# Mutating a minibinder against a bacterial CHRD domain-containing protein

Our target was a CHRD domain-containing protein from Pseudomonadota: MPPVQTLAVGSGTIDVAADGTVSGSVKTTGVDGMAAHIHHGAAGANGPVIIPLTKGDAGTWSVPAGAKLTPEQMKAYQAGELYVNVHSAANKGGEVRAQLKP

Our starting point was this 63-residue minibinder: MRTRFLLPPNNTGAPESLEIRIVIRHRGRVREYRGELPLPPGMTLDQAAEIIRRAYRLVRESQ

The two are predicted to dock like this:
């Protein structure tokens, strides 16, 4: 479908523990983010929200305390089928995105 | 060990991509960020270069 036309970028850390506990944060520049999430979806595909991220200051988004993957979601993570993104008004499906690598 | 990554523009279905590694070496410490920049049709060299420049700036300022 049409390319996302932006020069925005983010960086971050997301850790998934063996028991499924998720922690970390992302930061962006060049985008006015409205929401950020971890989603279930392979590269090139979109999928449902798993974990909403908490908005912080200055373009920062954090995994909320207590966030945990189900066993099925852990399997998706290990298959490279989870991604993190930041949504904007201009790009409601996400302006920046990265697949999470185990 | 923490995984550090970049979030490029959301074009993950593109047929071509660049693998990006930004390695910052400062006073014996090494920090590495990894990402994959999709190159959809119509992306210019200047646009890709600017995204990379912004990624570097962001990771430097996040320290």
């Amino acid at each position: 479908m049409p390319p996302v036309q932006t020069l925005a970028v983010g960086s971050g850390t997301i850790d998934v523990a063996a028991d499924g506990t998720v922690s970390g944060s992302v930061k962006t520049t060049g985008v006015d983010g409205m929401a950020a999430h971890i989603h279930h979806g392979a590269a090139g595909a979109n999928g449902p929200v798993i974990i909403p991220l908490t908005k912080g200051d200055a373009g920062t988004w954090s995994v909320p305390a207590g966030a945990k993957l189900t066993p099925e979601q852990m399997k998706a993570y290990q298959a490279g089928e989870l991604y993190v993104n930041v949504h904007s008004a201009a790009n409601k499906g996400g302006e920046v995105r990265a697949q999470l690598k185990p | 060990m923490r995984t550090r990554f970049l979030l490029p523009p959301n074009n993950t279905g593109a047929p071509e991509s660049l693998e990006i590694r930004i390695v910052i070496r400062h006073r014996g410490r090494v920090r590495e960020y990894r990402g994959e920049l999709p190159l959809p049709p119509g992306m210019t060299l200047d646009q890709a270069a600017e995204i990379i420049r912004r990624a570097y700036r962001l990771v430097r300022e996040s320290q």

Let's begin with the site. In the starting model, the binder's first strand paired with the target strand around Gly10 and Gly12, and with the backbone of target Arg97. The following binder loop reached the target's Gly44, Gly94 and Glu95, while the binder's helix lay against target Leu7 and Val9.

Every structure and binding effect you'll see came from computation, with no experiment behind it. Each mutant was made from the best design so far and compared with it.

## Pro41Gly

Pro41Gly was predicted to be strongly deleterious. This binder loop proline had no steady contact with the target, yet with glycine the complex could not be placed reliably. Perhaps the rigid ring held the loop in shape; the contacts gave no answer.

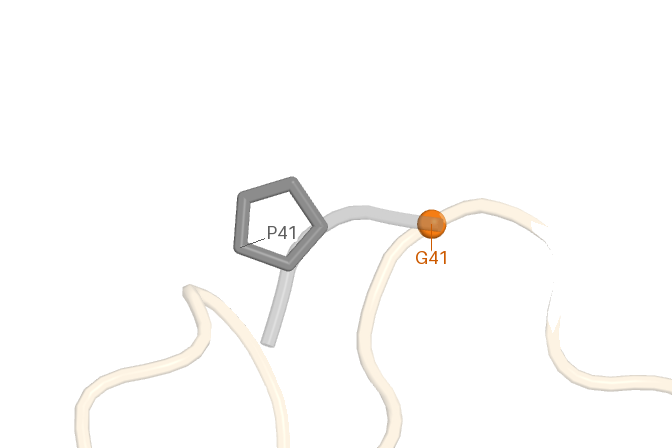
Pro41Gly, with no target residue near enough to draw; close-ups show the old side chain in gray, the new one in orange and target residues in blue. Throughout, dashed lines are the polar contacts of just the one model drawn; the text follows the consensus of the predictions, so the two can differ.

## Tyr33Trp

With Tyr33Trp, predicted affinity was higher, and we carried the mutation forward. Tyrosine, in the binder's third strand, had rested on target Ser11, which tryptophan only grazed. That did not explain the gain, though the larger ring may have packed better within the binder.

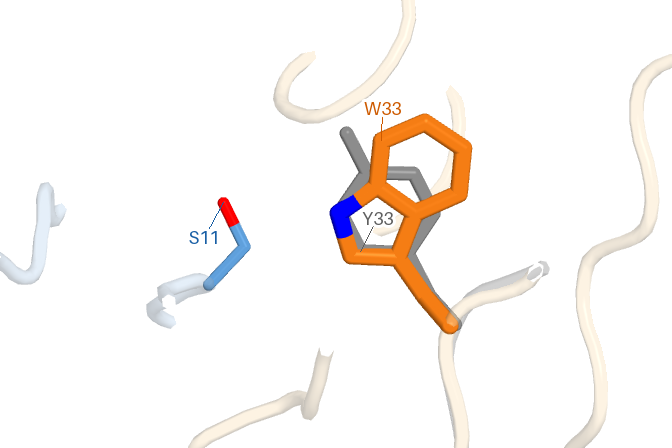
Tyr33Trp beside target Ser11.

## Ala55Leu

Ala55Leu was expected to reduce affinity. Both side chains packed from the binder's helix onto target Val9. Binder Arg54 now touched Val9 too, but binder Asn10 lost its packing on target Gly94 and Glu95, and binder Arg4 left target Thr13. The extra bulk may have nudged the binder out of position.

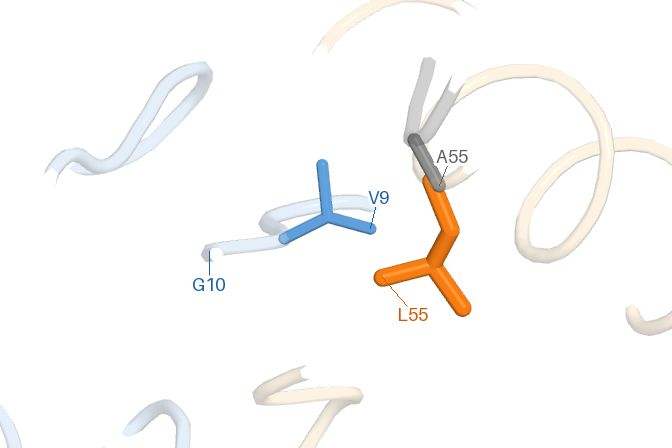
Ala55Leu with target Val9 and Gly10.

## Phe5Trp

The modelled interface deteriorated sharply with Phe5Trp. Phenylalanine, in the binder's first strand, had sat among the target's hydrophobic Ile14, Val26, Val84, Ala98 and Leu100. Tryptophan lay on target Val9 and Ser11 instead, and the strand slipped by one residue, so that binder Arg4 took over the pairing with target Gly12. The pocket was probably too tight for the larger ring.

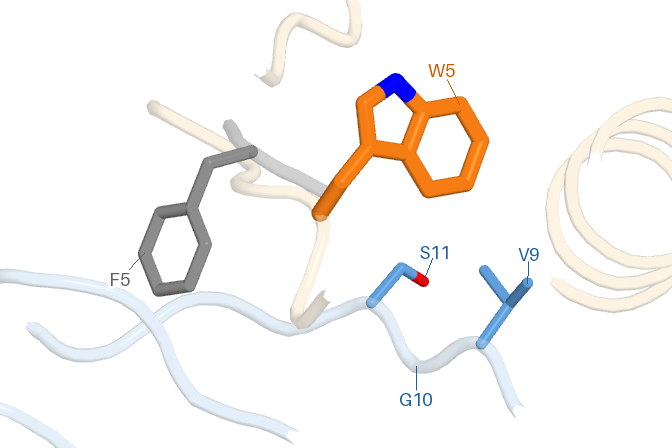
Phe5Trp with target Val9, Gly10 and Ser11, the old binder laid onto the new pose.

## Asn10Asp

Predicted affinity was lower for Asn10Asp. The binder's loop asparagine had hydrogen-bonded to the backbone of target Gly94 and Glu95 and packed on Val96 and Arg97. Aspartate held none of this, and the binder shifted. A carboxylate lacks the amide's hydrogen-bond donor, and its charge may also have been unwelcome near Glu95.

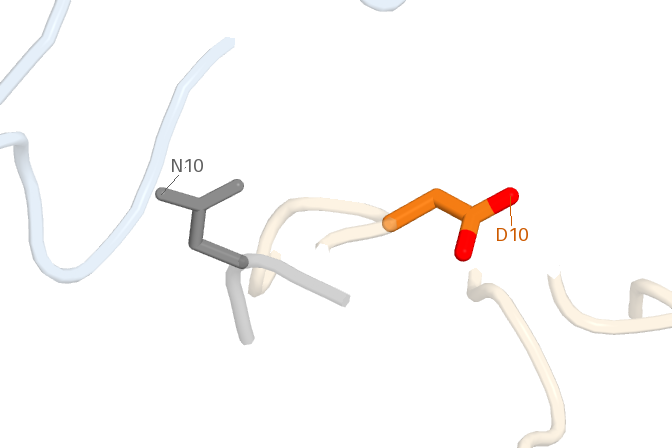
Asn10Asp, with the old binder laid onto the new pose and no target residue within drawing range.

## Arg4Trp

Arg4Trp was predicted to be deleterious. Arginine, in the binder's first strand, had lain against target Thr13. Tryptophan instead paired with target Gly12 and packed on Ala98 and Leu100, while binder Phe5 lost its bond to Gly12. A second aromatic residue seemed to compete for phenylalanine's place, pulling the strand out of register.

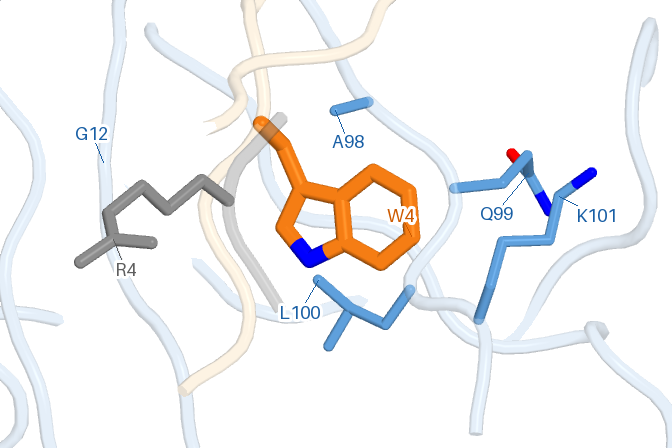
Arg4Trp near target Gly12, Ala98 and Leu100, the old binder laid onto the new pose.

## Glu19Pro

Glu19Pro was expected to enhance affinity, and it joined Trp33 in the best design so far. Neither residue at this position in the binder's second strand made steady contact with the target, so the interface offered no explanation. Proline may have helped by stiffening the binder's backbone.

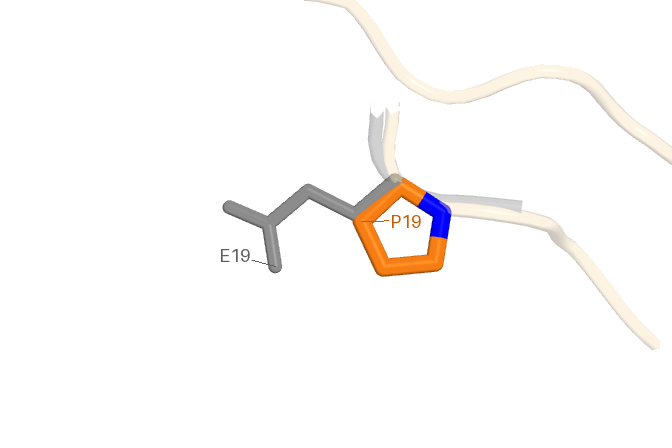
Glu19Pro, too far from the target for any of its residues to be drawn.

## Leu58Gly

The modelled interface deteriorated with Leu58Gly. From the binder's helix, leucine had covered target Val9, Gly10, Ser11, Lys27 and Thr29. Glycine left that patch bare, and binder Leu7 came away from target Arg97 and Ala98. The lost packing was a likely cause, and glycine also tends to destabilize helices.

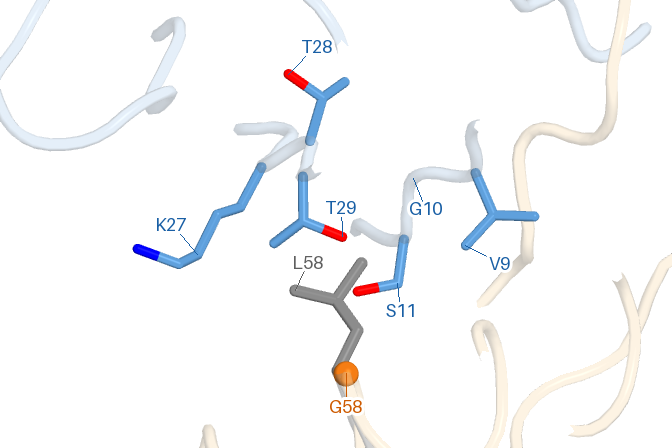
Leu58Gly with target Val9, Gly10, Ser11, Lys27, Thr28 and Thr29.

## Thr12Pro

Thr12Pro was predicted to be neutral, so threonine stayed. In the binder's loop, it had hydrogen-bonded to the backbone of target Gly44 and packed on Gly44 and Arg97. Proline kept only the packing on Gly44, suggesting that the bond mattered little or that a stiffer loop made up for it.

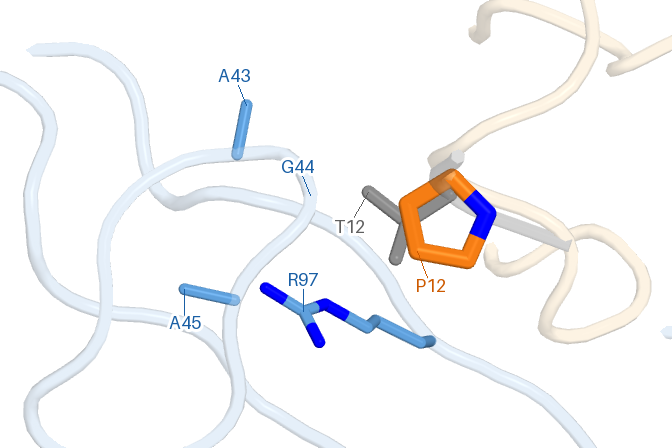
Thr12Pro with target Ala43, Gly44, Ala45 and Arg97.

## Arg2Tyr

Predicted affinity hardly moved with Arg2Tyr, and we retained arginine. Near the beginning of the binder's first strand, it had packed on target Thr13, whereas tyrosine found no lasting contact. That packing apparently contributed little.

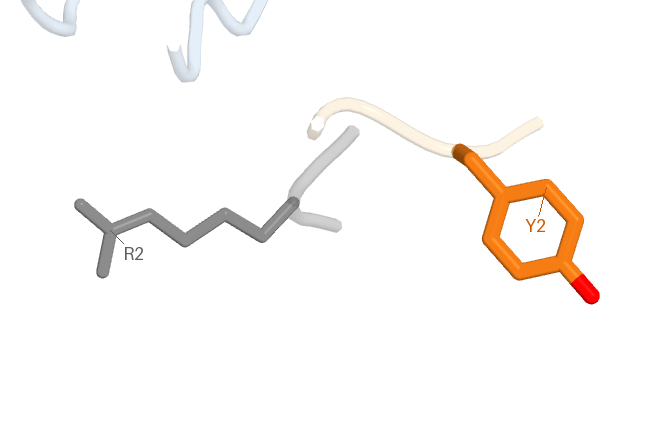
Arg2Tyr, with the old binder laid onto the new pose and no target residue close enough to show.

## Val59Thr

Val59Thr was expected to leave affinity about the same and was not adopted. Both of these similarly shaped residues only brushed target Ser11 from the binder's helix, so the added hydroxyl probably had little to gain or disturb.

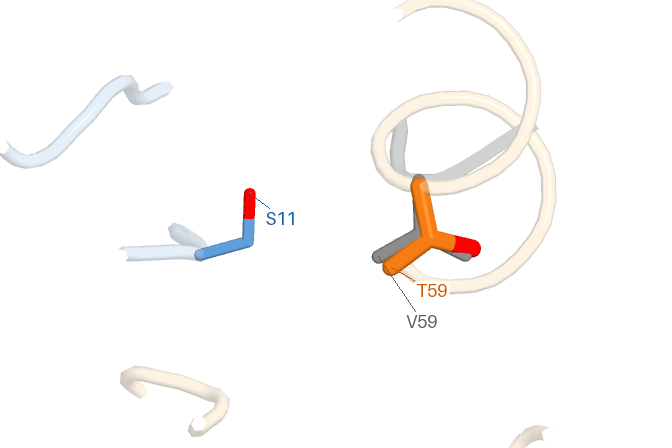
Val59Thr next to target Ser11.

## Phe5Tyr

For Phe5Tyr, predicted affinity was much lower. Tyrosine kept the backbone pairing with target Gly12 and even hydrogen-bonded to the backbone of Lys101, but it lost phenylalanine's packing on target Gly12, Thr13, Val26 and Val84. The hydroxyl may have kept the ring from seating fully. As with tryptophan, this hydrophobic pocket seemed to resist anything larger and more polar than phenylalanine.

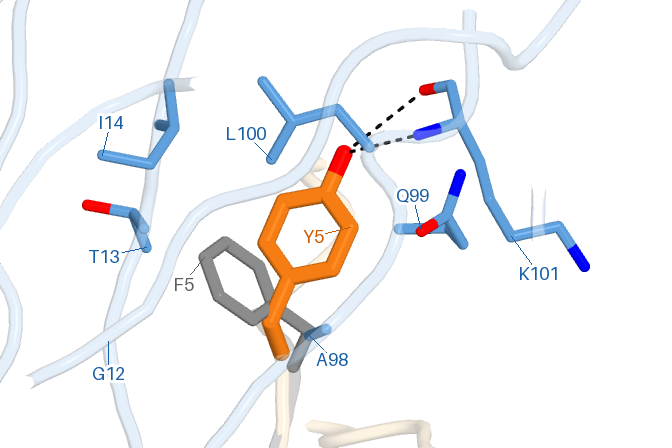
Phe5Tyr among target Gly12, Ile14, Ala98, Leu100 and Lys101.

## Pro9Leu

Pro9Leu was expected to reduce affinity greatly. Proline, closing the binder's first strand, had rested on target Thr6; leucine touched target Arg97 instead. The binder shifted, and its Arg4 replaced Phe5 opposite target Gly12, coming close to the like charge of target Lys101. Proline may have been holding the strand in register.

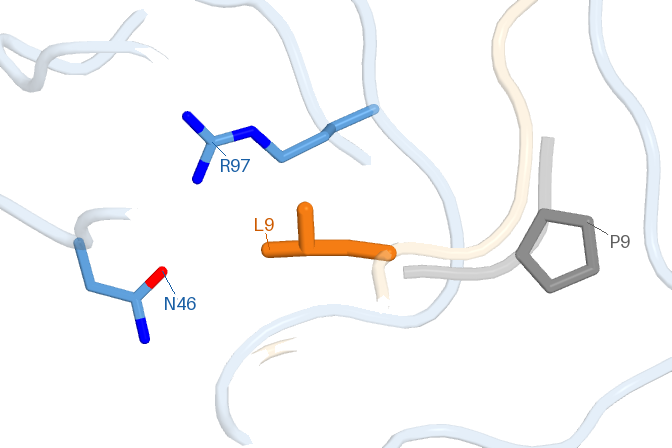
Pro9Leu with target Asn46 and Arg97, the old binder laid onto the new pose.

## Leu6Gln

Leu6Gln was predicted to be highly deleterious, leaving no trustworthy model of the complex. Leucine, in the binder's first strand, had made only glancing contact with target Gly10, Ser11 and Ala98, too little to explain this. It may have supported the binder's own hydrophobic core, where a polar amide would fit poorly.

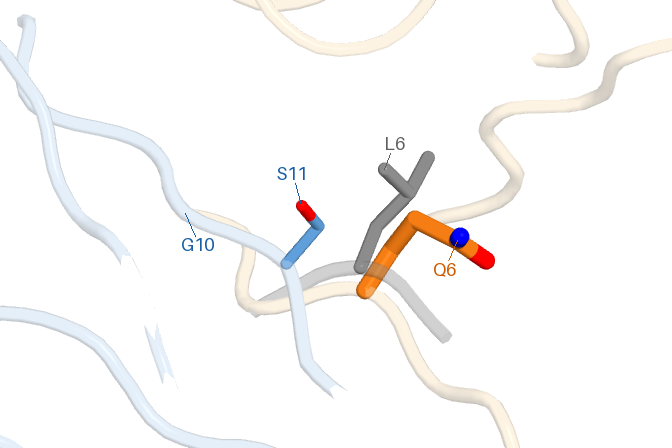
Leu6Gln beside target Gly10 and Ser11.

## Pro8Val

The modelled interface improved with Pro8Val, which we added to Trp33 and Pro19. Both residues formed a backbone hydrogen bond with target Arg97. The gains lay farther along the binder's first strand: Met1 bonded to target Asp15 and Val16, and Arg2 formed a salt bridge with Asp15. Binder Arg4 and Leu7 gave up packing on target Thr13 and Val84, respectively. Valine suits strands better than proline does and may have let this one pair more fully.

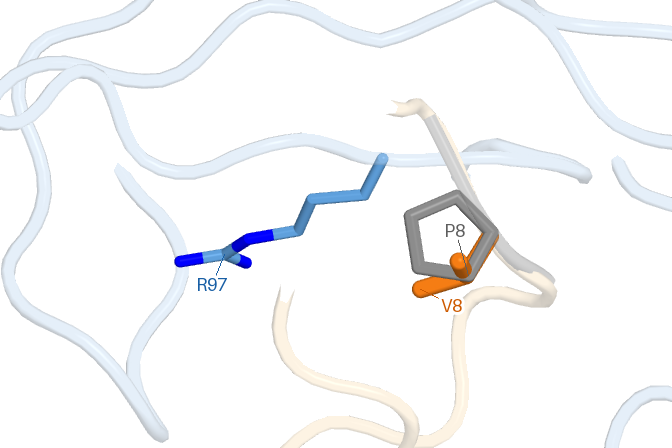
Pro8Val with target Arg97.

## Leu58Tyr

Predicted affinity fell steeply with Leu58Tyr. Tyrosine covered most of leucine's patch and hydrogen-bonded to the backbone of target Lys27, but it left target Ser11. Despite new bonds from the binder's loop, binder Thr3 lost its hydrogen bond to target Tyr77, and binder Ile51 came off target Leu7. The long ring may have pushed the helix out of place.

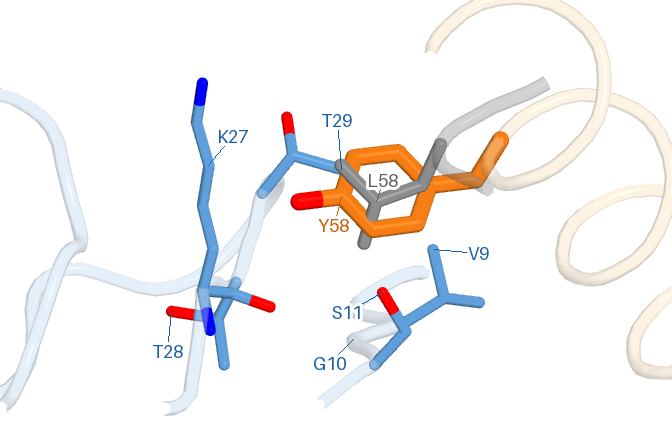
Leu58Tyr with target Val9, Gly10, Ser11, Lys27 and Thr29.

## Leu58Phe

Leu58Phe was expected to reduce affinity, though less than tyrosine. Phenylalanine kept leucine's contacts and added target Thr28, but binder Met1 lost its bonds to target Asp15 and Val16, and the salt bridge from binder Arg2 disappeared. Taken together, the variants suggested a matter of fit: glycine was too small, and the aromatic rings too bulky.

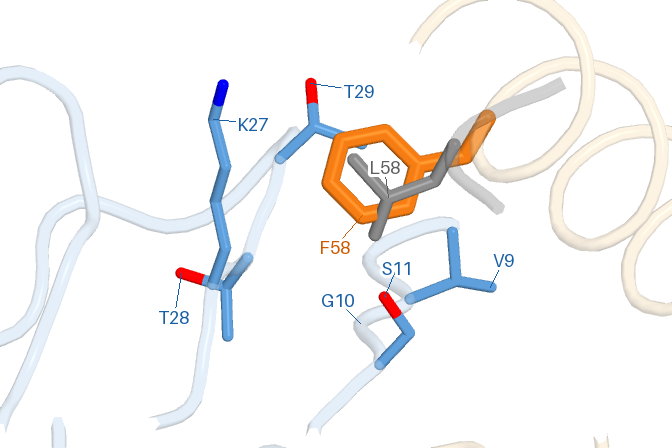
Leu58Phe with target Val9, Gly10, Ser11, Lys27, Thr28 and Thr29.

## Glu36Val

Glu36Val was predicted to be neutral, and glutamate remained. From the binder's third strand it had only skimmed target Lys101, and valine made no steady contact. The opposite charges were probably too loosely paired to matter.

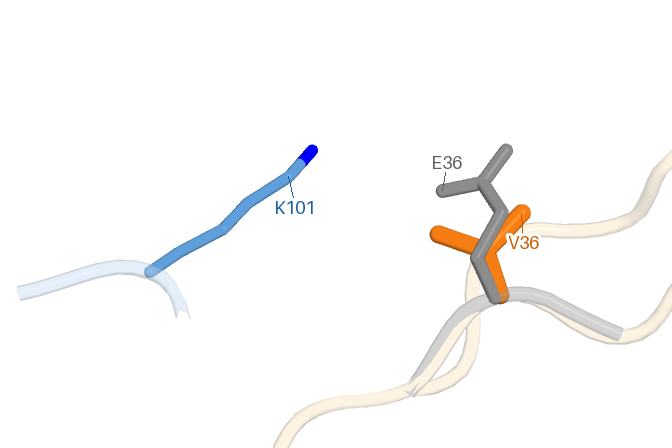
Glu36Val near target Lys101.

## The resulting design

The best design overall combined Tyr33Trp, Glu19Pro and Pro8Val: MRTRFLLVPNNTGAPESLPIRIVIRHRGRVREWRGELPLPPGMTLDQAAEIIRRAYRLVRESQ

Its predicted affinity was far higher than that of the starting design, and its interface was modelled with confidence.

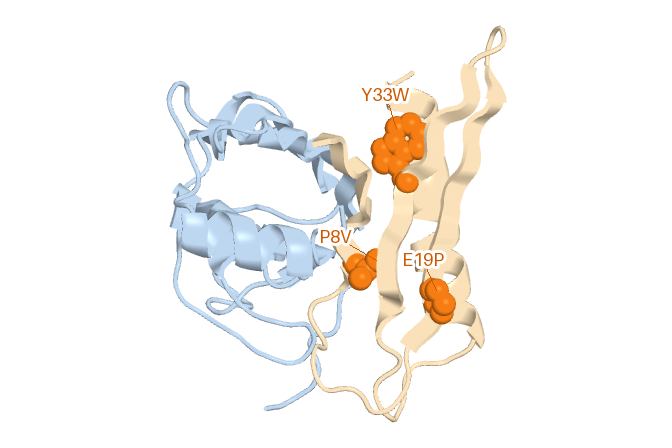
The whole final complex, with the target in pale blue, the binder in pale orange and the side chains that differ from the start as orange spheres.

## What this target wants from a binder

So what should you take away? The predictions favored a binder strand paired in register with target Gly10, Gly12, Ile14 and Val16. On the binder, they favored phenylalanine at position 5 for the hydrophobic pocket, with Leu7 packing alongside it, and valine at position 8 opposite target Arg97. Beyond those, they favored proline at position 9 and the neutral amide of Asn10 against target Gly94 and Glu95.

On the binder's helix, the models preferred a small alanine at position 55 and a medium-sized aliphatic leucine at position 58, both over target Val9. They also preferred binder Leu6, Pro19, Trp33 and Pro41, which had little or no target contact and may have shaped the binder itself. Binder positions 2, 12, 36 and 59 each tolerated the one substitution tried.

The predictions argued against larger or more polar rings at binder position 5, a competing aromatic at 4, a carboxylate at 10, extra bulk at 55 or 58, and glycine at 41 or 58. They favored a snug fit with the strand in register, even over mutants that offered a new hydrogen bond.